Mutating a minibinder against a bacterial (2Fe-2S) ferredoxin domain

The surface covered by the binder was a set of strands bearing aromatic side chains, bordered by loops, part of a helix and an extended stretch near the N terminus. It belonged to the target, a bacterial (2Fe-2S) ferredoxin domain-containing protein. The binder had 85 residues, forming four strands and two helices.

Target sequence: MGKKLYDVAMVLVDSQTCKVAVFVCVNDRQTERASCAKVGGLEFYQQLKEKVKTLGLYNTHWITRTGCLGFCNSVGTTVAVFKKGQDPIWYNEVKMEHLETIWKEITS

Starting binder sequence: QSYYGLNIFKRGDDRFGVAFIENPQGKPLAIYWVDDPDIDSYGVVVEIEPDDDVDLDDPESLLALAMKKSGLTFDDVIEIAEELQ

Co-folded model of the target and the binder:
Amino acid sequence: MGKKLYDVAMVLVDSQTCKVAVFVCVNDRQTERASCAKVGGLEFYQQLKEKVKTLGLYNTHWITRTGCLGFCNSVGTTVAVFKKGQDPIWYNEVKMEHLETIWKEITS
Amino acid sequence: QSYYGLNIFKRGDDRFGVAFIENPQGKPLAIYWVDDPDIDSYGVVVEIEPDDDVDLDDPESLLALAMKKSGLTFDDVIEIAEELQ
Repeated sequence: MGKKLYDVAMVLVDSQTCKVAVFVCVNDRQTERASCAKVGGLEFYQQLKEKVKTLGLYNTHWITRTGCLGFCNSVGTTVAVFKKGQDPIWYNEVKMEHLETIWKEITS
Repeated sequence: QSYYGLNIFKRGDDRFGVAFIENPQGKPLAIYWVDDPDIDSYGVVVEIEPDDDVDLDDPESLLALAMKKSGLTFDDVIEIAEELQ
């Protein structure tokens, strides 16, 4: 006798609603020497989220902060960009100076 | 590399997704995330083990695995996102 893992209010939406999903690692491993939070991941996430909100793109461009994506380092954060119908794009060692470059990828 | 499908849901005004993700090192992950314009968005990431009982083409199966391994419900993830703001 299994339980259903979704409720009846959930609706699978057309892919045209979410055009781009962006994952920004903000993993804060309090005991780890390498952490996306310690290398500016949270600030990068916040700046991307603010751009999406200000430009009215939040329905189609999802910016999500995440835990470890298995790629954390001490140089910069990890960002993954998933566009519908395209191969994912992974950015390693991301710093605030890369914000506009990644923004152009997100909106292209 | 293969395209990774994004499975997007709405529950009221909340948006969320679930997906199988393979990072550049070939590590298989499941992620489910919520996004709300009034709060921040947070995604839970778990590693998929070879012996996990999961259908990678079934969003419900992926979600079940992610919730089981993380111990977090959809509402827990929303609460976490609200607390991190």

All structures and mutational effects were inferred from computed models of the interface, and none was measured. Each variant was made from the best design so far, called the parent. Mutations always refer to the binder, and target residues are marked as such.

1. The first variant combined Y4F, P24Y, L29M and A64V. In the binder's loops, Y4 had rested on target F82 and P88, and P24 on target F71 and W90. The calculation disfavored the set. F4 had no stable partner and Y24 kept only target F71, while M29 retained target L69. Reduced aromatic packing probably outweighed the new contacts of V64 with target L5 and Y6.

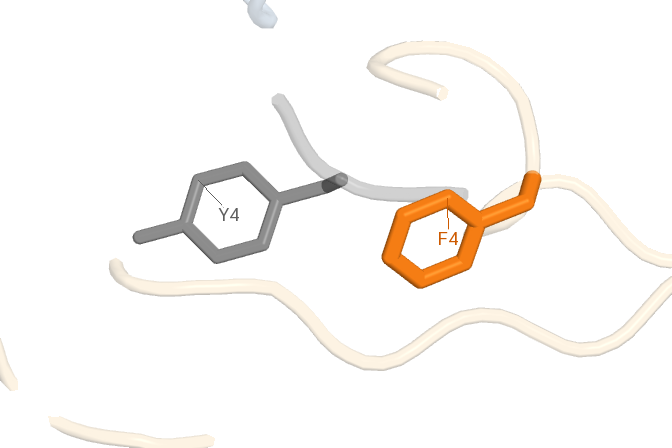
Y4F is shown with the old side chain gray and the new one orange; target residues, otherwise blue, are too distant to appear. Throughout, dashed lines are the polar contacts of just the one model drawn; the text goes by what most predictions agree on, which may be fewer bonds.

2. Next came I8Y, P24V, E60V and L63W. I8, in strand 1, had paired its backbone with target V13 and packed against target V13 and W62. The result was a predicted loss. Y8 kept the pairing but traded packing on target V13 for S15. Although W63 gained contacts, binder S41 lost its backbone hydrogen bond to target R65, which may have mattered more.

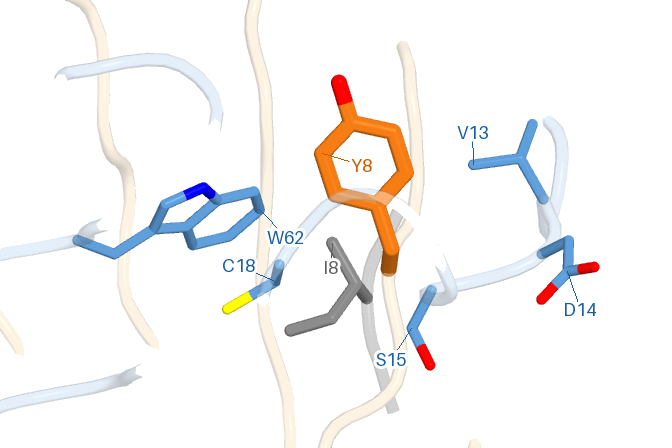
I8Y is shown beside target V13, S15, C18 and W62.

3. Q1E, I21W, L29W and D40F were made together. I21 had contacted target F23, F82 and W90, L29 had met target L69, and D40 had formed a salt bridge with target R65. This variant was strongly disfavored, and no reliable binding arrangement emerged. Crowding by two tryptophans and removal of the charge pair were both plausible causes.

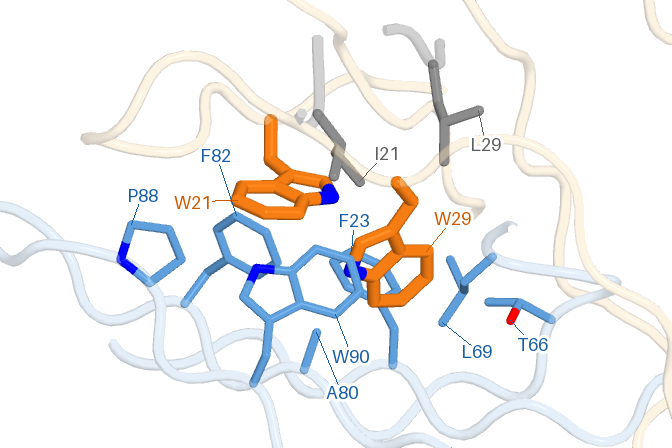
I21W and L29W are overlaid on the parent's pose near target F23, L69, F82 and W90.

4. F9M and F16I were combined with E22R and A64I. Both phenylalanines had lain against target M10, and F9 also against target L12. The prediction hardly changed. M9 only grazed the target and I16 lost contact, but binder Y42 and V45 reached target T66 and L69, perhaps compensating.

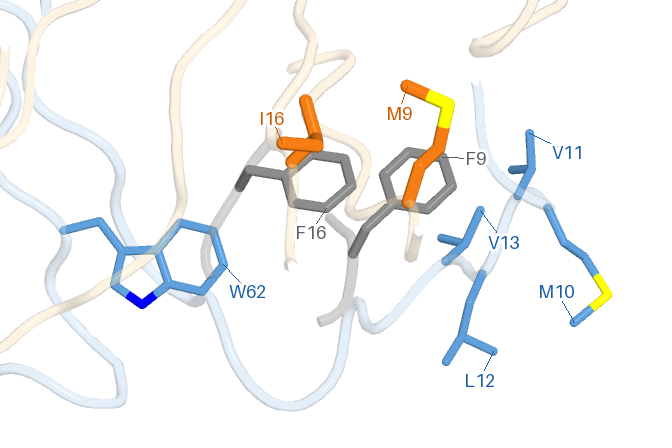
F9M and F16I are shown with target M10, V11 and L12.

5. This variant carried F9I, K10E, W33F and L56P. K10 had paired its backbone with target V11, and W33, in strand 3, had covered target F23, W62 and T64. Neither gain nor loss was predicted. The pairing disappeared, while F33 kept both aromatic partners, suggesting that a smaller ring could serve there.

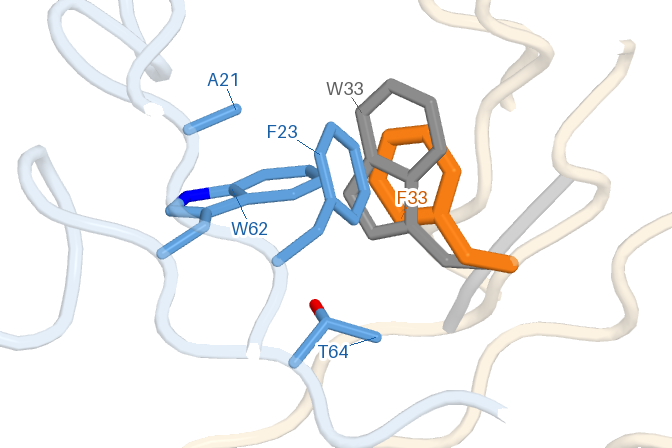
W33F is shown among target A21, F23, W62 and T64.

6. F9R and D35E altered the ring lying on target M10 and L12 and the aspartate paired with target K49. The calculation was essentially indifferent. The binder shifted, R9 found no lasting partner, and E35 touched target W62 without the salt bridge. That charge pair therefore seemed dispensable.

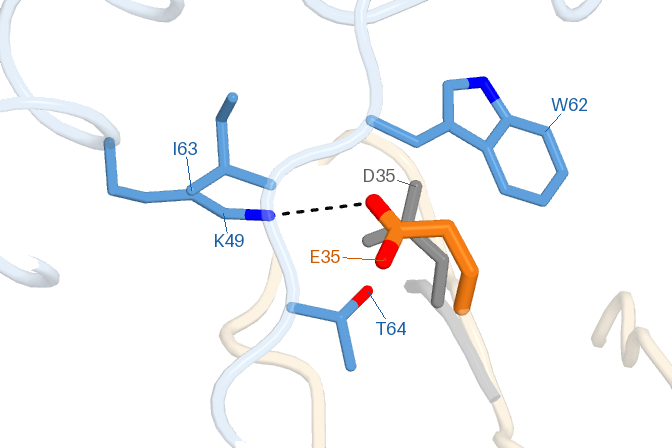
D35E is shown near target K49, W62 and T64.

7. F9E, W33F, Y42R and L63M followed. F9 had covered target M10 and L12, and Y42 had leaned on target R65. The variant came out about level with the parent. In a shifted pose, E9 made only glancing contact and R42 sat near the like charge of target R65. New hydrogen bonds to target N59 and K49 may have offset these drawbacks.

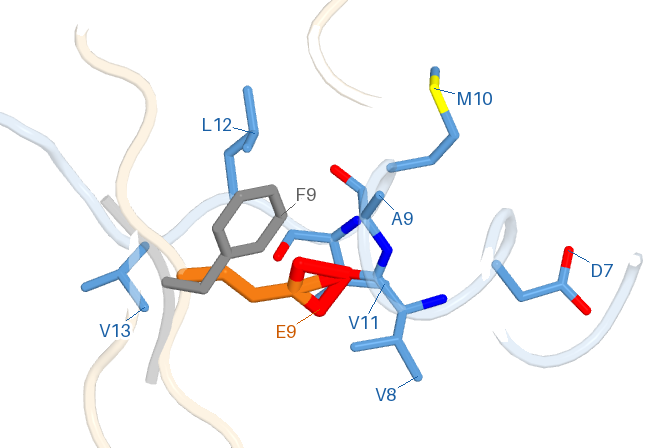
F9E is shown alongside target A9, M10 and V13.

8. R11E, L29R, E60I and A81E each altered a charge. R11 had formed a salt bridge with target D7, while L29 and E60 had touched target L69 and Y6, respectively. A loss was predicted. The binder moved, E11 and I60 disengaged, and binder K10 lost its backbone bond to target V11. Loosening along the target's N-terminal stretch was a possible cause.

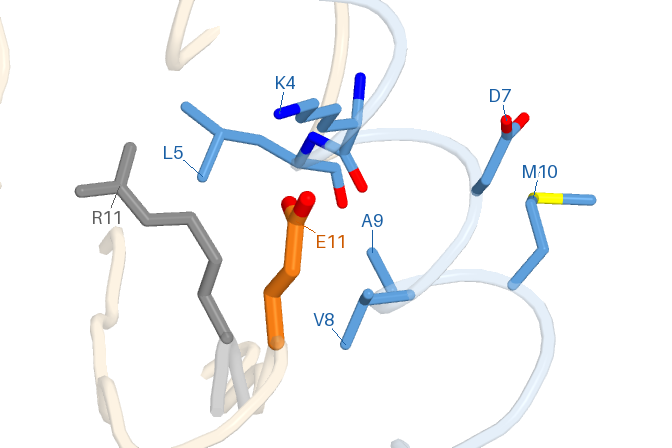
R11E is shown near target D7, A9 and M10.

9. K10L and Q25I accompanied S41D and G43T. In strand 4, S41 and G43 had both paired their backbones with target R65. The predicted loss was large. The pose changed and both pairings vanished, as did that of K10 with target V11. A salt bridge from D41 to target K49 and a different hydrogen bond from T43 to target R65 apparently could not replace regular strand pairing.

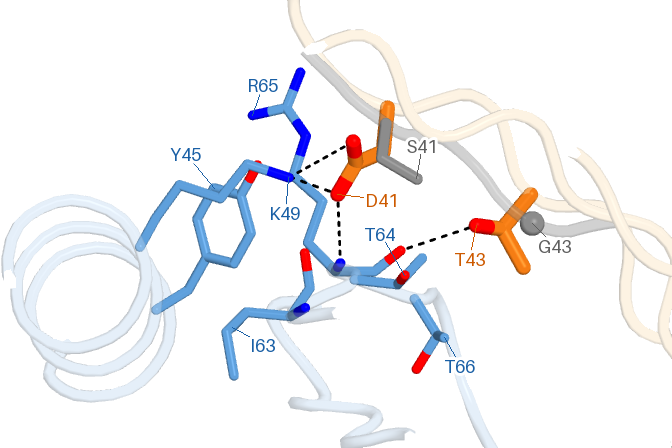
S41D and G43T are shown with target K49, T64, R65 and T66.

10. Q1E, S41H, Y42W and G43E changed the binder's first residue and three consecutive residues that had contacted target R65. The calculation strongly disfavored them and could not place the binder reliably. As in variant 9, larger side chains at positions 41 and 43 probably obstructed the close approach of the two backbones.

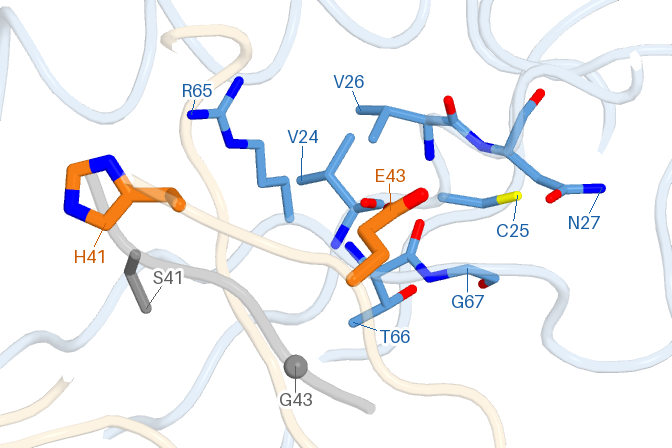
S41H and G43E are overlaid on the parent's pose near target V26, R65 and T66.

11. R11F and N23A replaced the arginine paired with target D7 and the asparagine bonded to the backbone of target L69. The predicted effect was negligible. F11 still lay on target M10, and A23 fitted against target F71 and W90. Nonpolar packing appeared able to stand in for the two polar interactions.

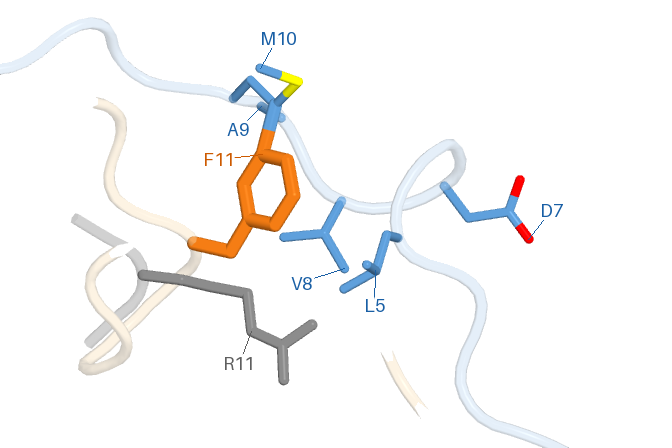
R11F is shown beside target L5, D7 and M10.

12. L6A and R15E changed strand residues that had touched target F82 and W62, respectively. The calculation showed no real preference. Both contacts were lost, but others appeared, including binder Y4 with target A21 and binder V45 with target T66, which may have balanced the loss.

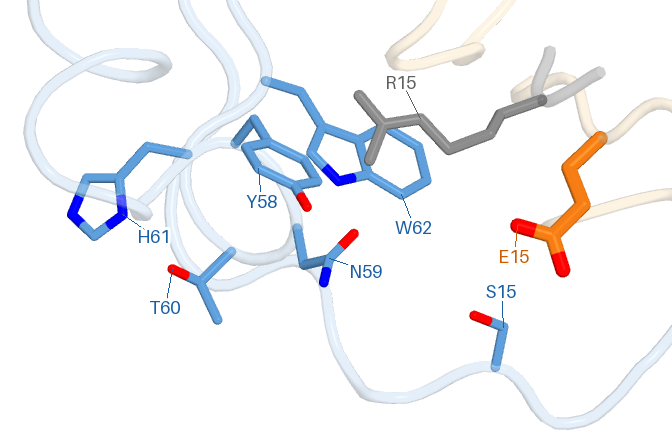
R15E is shown near target Y58, N59 and W62.

13. N23Y was paired with E60D. N23, in strand 2, had sat against target W90 and bonded to the backbone of target L69, while E60 had touched target Y6. A large predicted loss followed, with no dependable pose. Since alanine had been tolerated at position 23, the bulk of tyrosine was the likelier cause, though E60D could not be excluded.

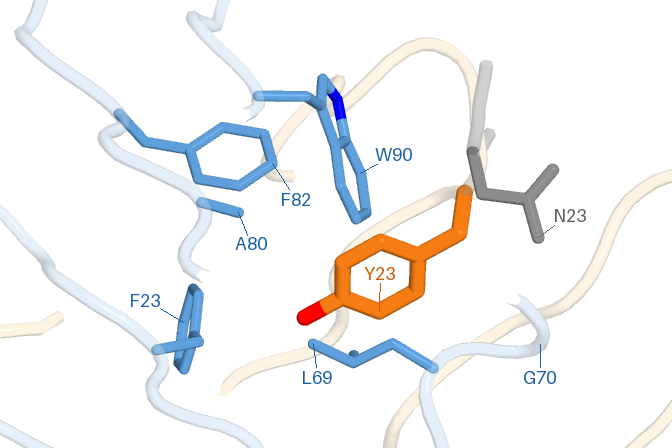
N23Y is overlaid on the parent's pose among target L69, G70 and W90.

14. I8F and N35's introduction by D35N changed two neighbors of target W62; I8 had also contacted target V13, and D35 target K49. The calculation favored this variant, which became the parent. F8 kept its backbone pairing and reached target C18, while N35 exchanged the salt bridge for hydrogen bonds to target T64 and the backbone of target I63. Either the larger nonpolar ring or the amide, which can donate hydrogen bonds, could have explained the gain.

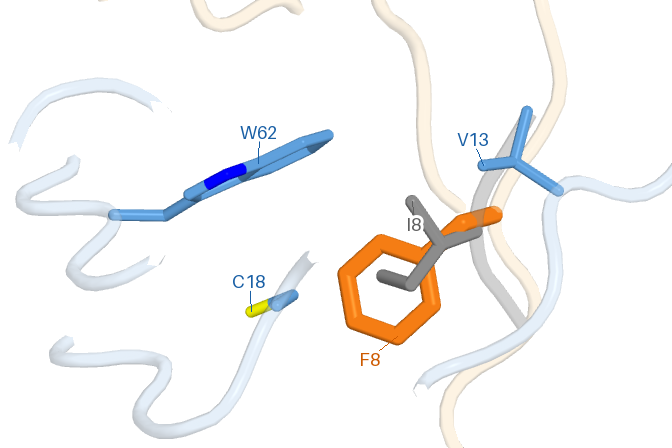
I8F is shown with target V13, C18 and W62.

15. Y3F, Q25N, L29M and W33F were added to this parent. Y3 had bonded to the backbone of target C18 and touched target F82, K83 and K84, and W33 had lain on target F23 and T64. The outcome was a predicted gain, and all four were carried forward. Lacking the hydroxyl, F3 extended its packing to target C18, K19 and V20, and binder S2 paired with target G85. F33 added target W62, M29 kept target L69, and N25 only brushed target F71. Better seating of the two rings seemed likely, although neither mutation was tested alone.

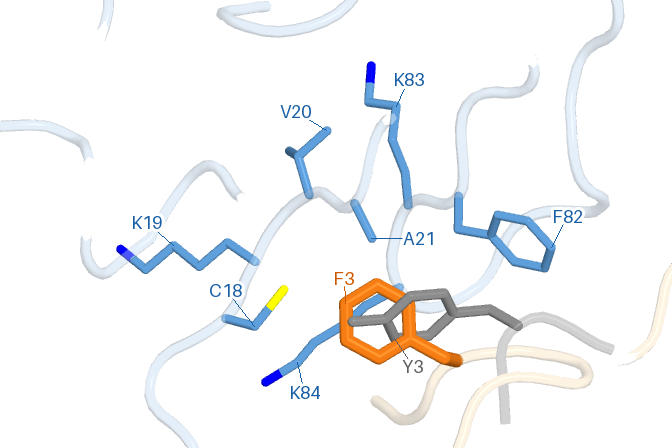
Y3F is shown among target C18, K19, V20, F82 and K84.

16. L6I and M67Q altered residues that had rested on target F82 and Y6, respectively. The pair was disfavored. I6 added target F23, but binder A19 lost target F23 and F82, and the polar Q67 left target Y6. The branched isoleucine may have disturbed nearby packing, or the methionine contact may have been missed.

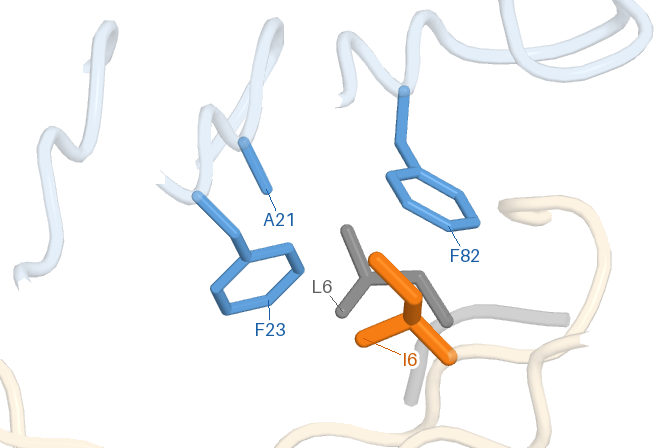
L6I is shown beside target A21, F23 and F82.

17. The reversion F3Y came with R15L. F3 had nestled between target V20, F82 and their neighbors, and R15 had hydrogen-bonded to target Y58 and N59. The calculation returned a loss. Y3 bonded to the target backbone but packed less widely, binder S2 lost its pairing, and L15 retained only target W62. Because R15E had been tolerated in an earlier parent, the restored hydroxyl was somewhat more suspect.

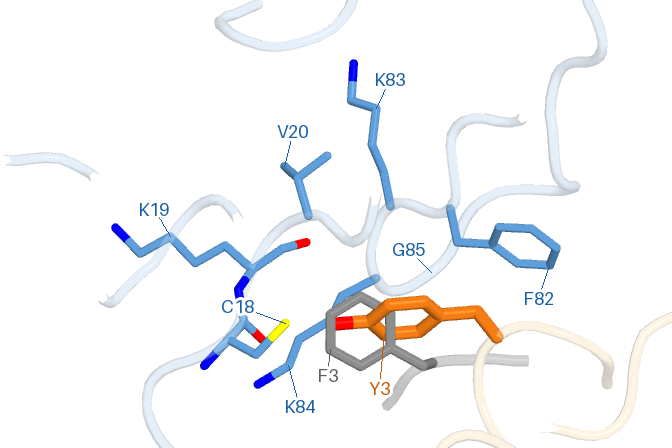
F3Y is shown with target C18, K19, K83 and K84.

18. F8Y, R15A, P24N and F33W changed three residues around target W62 and the proline lying on target F71 and W90. This combination was heavily disfavored. A15 and W33 both lost target W62, Y8 exchanged target Q16 and C18 for V13 and S15, and N24 lost target F71. Several packing defects probably added together.

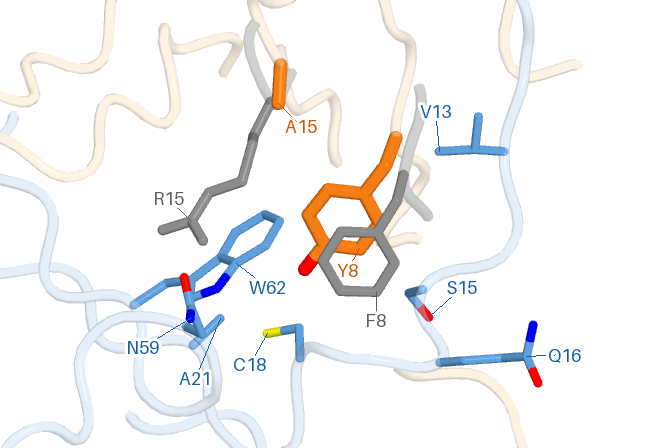
F8Y and R15A are shown near target S15, C18, N59 and W62.

19. K10E, F33L, P37E and L56V were introduced together. K10 had contacted target V11 and V13, F33 target F23, W62 and T64, and P37 target Y58. A predicted loss resulted. E10 and E37 kept their partners, but L33 no longer reached target T64, suggesting that leucine filled the site less well. Contacts at the binder's N terminus also loosened, for no evident reason.

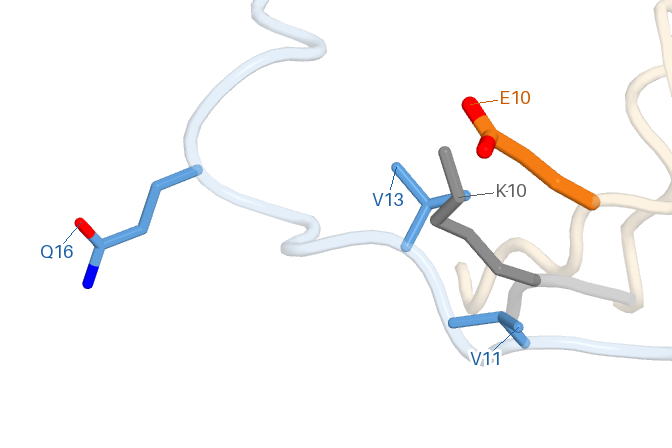
K10E is shown beside target V11, V13 and Q16.

The best design was variant 15, which carried Y3F, I8F, Q25N, L29M, W33F and D35N. It represented a large predicted gain over the start, and its interface was modelled with confidence.

Final binder sequence: QSFYGLNFFKRGDDRFGVAFIENPNGKPMAIYFVNDPDIDSYGVVVEIEPDDDVDLDDPESLLALAMKKSGLTFDDVIEIAEELQ

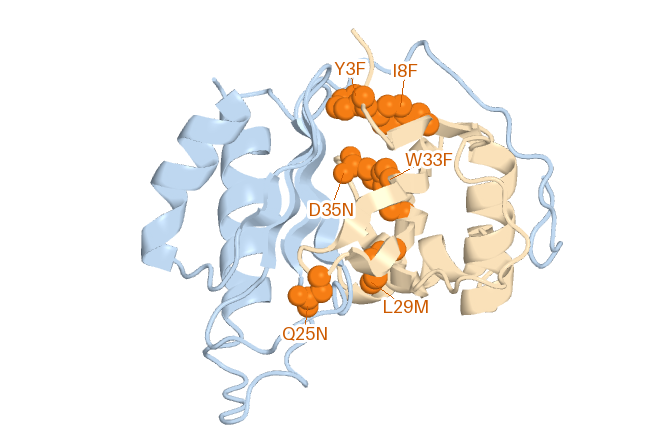
The final complex is shown with the target pale blue, the binder pale orange and the mutated side chains as orange spheres.

Overall, the predictions favored a binder that paired backbones with the target on both sides of an aromatic patch. Binder positions 8 and 10 paired with target V13 and V11, while the small S41 and G43 paired with target R65, supported by a salt bridge from binder D40. Phenylalanine was preferred at binder positions 8 and 33, around target W62, and at position 3, against target V20 and F82. A neutral amide at binder position 35 suited target I63 and T64. These preferences remained inferences, since mutations always came in groups.

Binder position 9 tolerated varied side chains, and the salt bridges to target D7 and K49 appeared optional. The calculation disfavored variants that enlarged binder positions 21, 23, 41 or 43, replaced P24, or put tyrosine in place of phenylalanine at positions 3 and 8.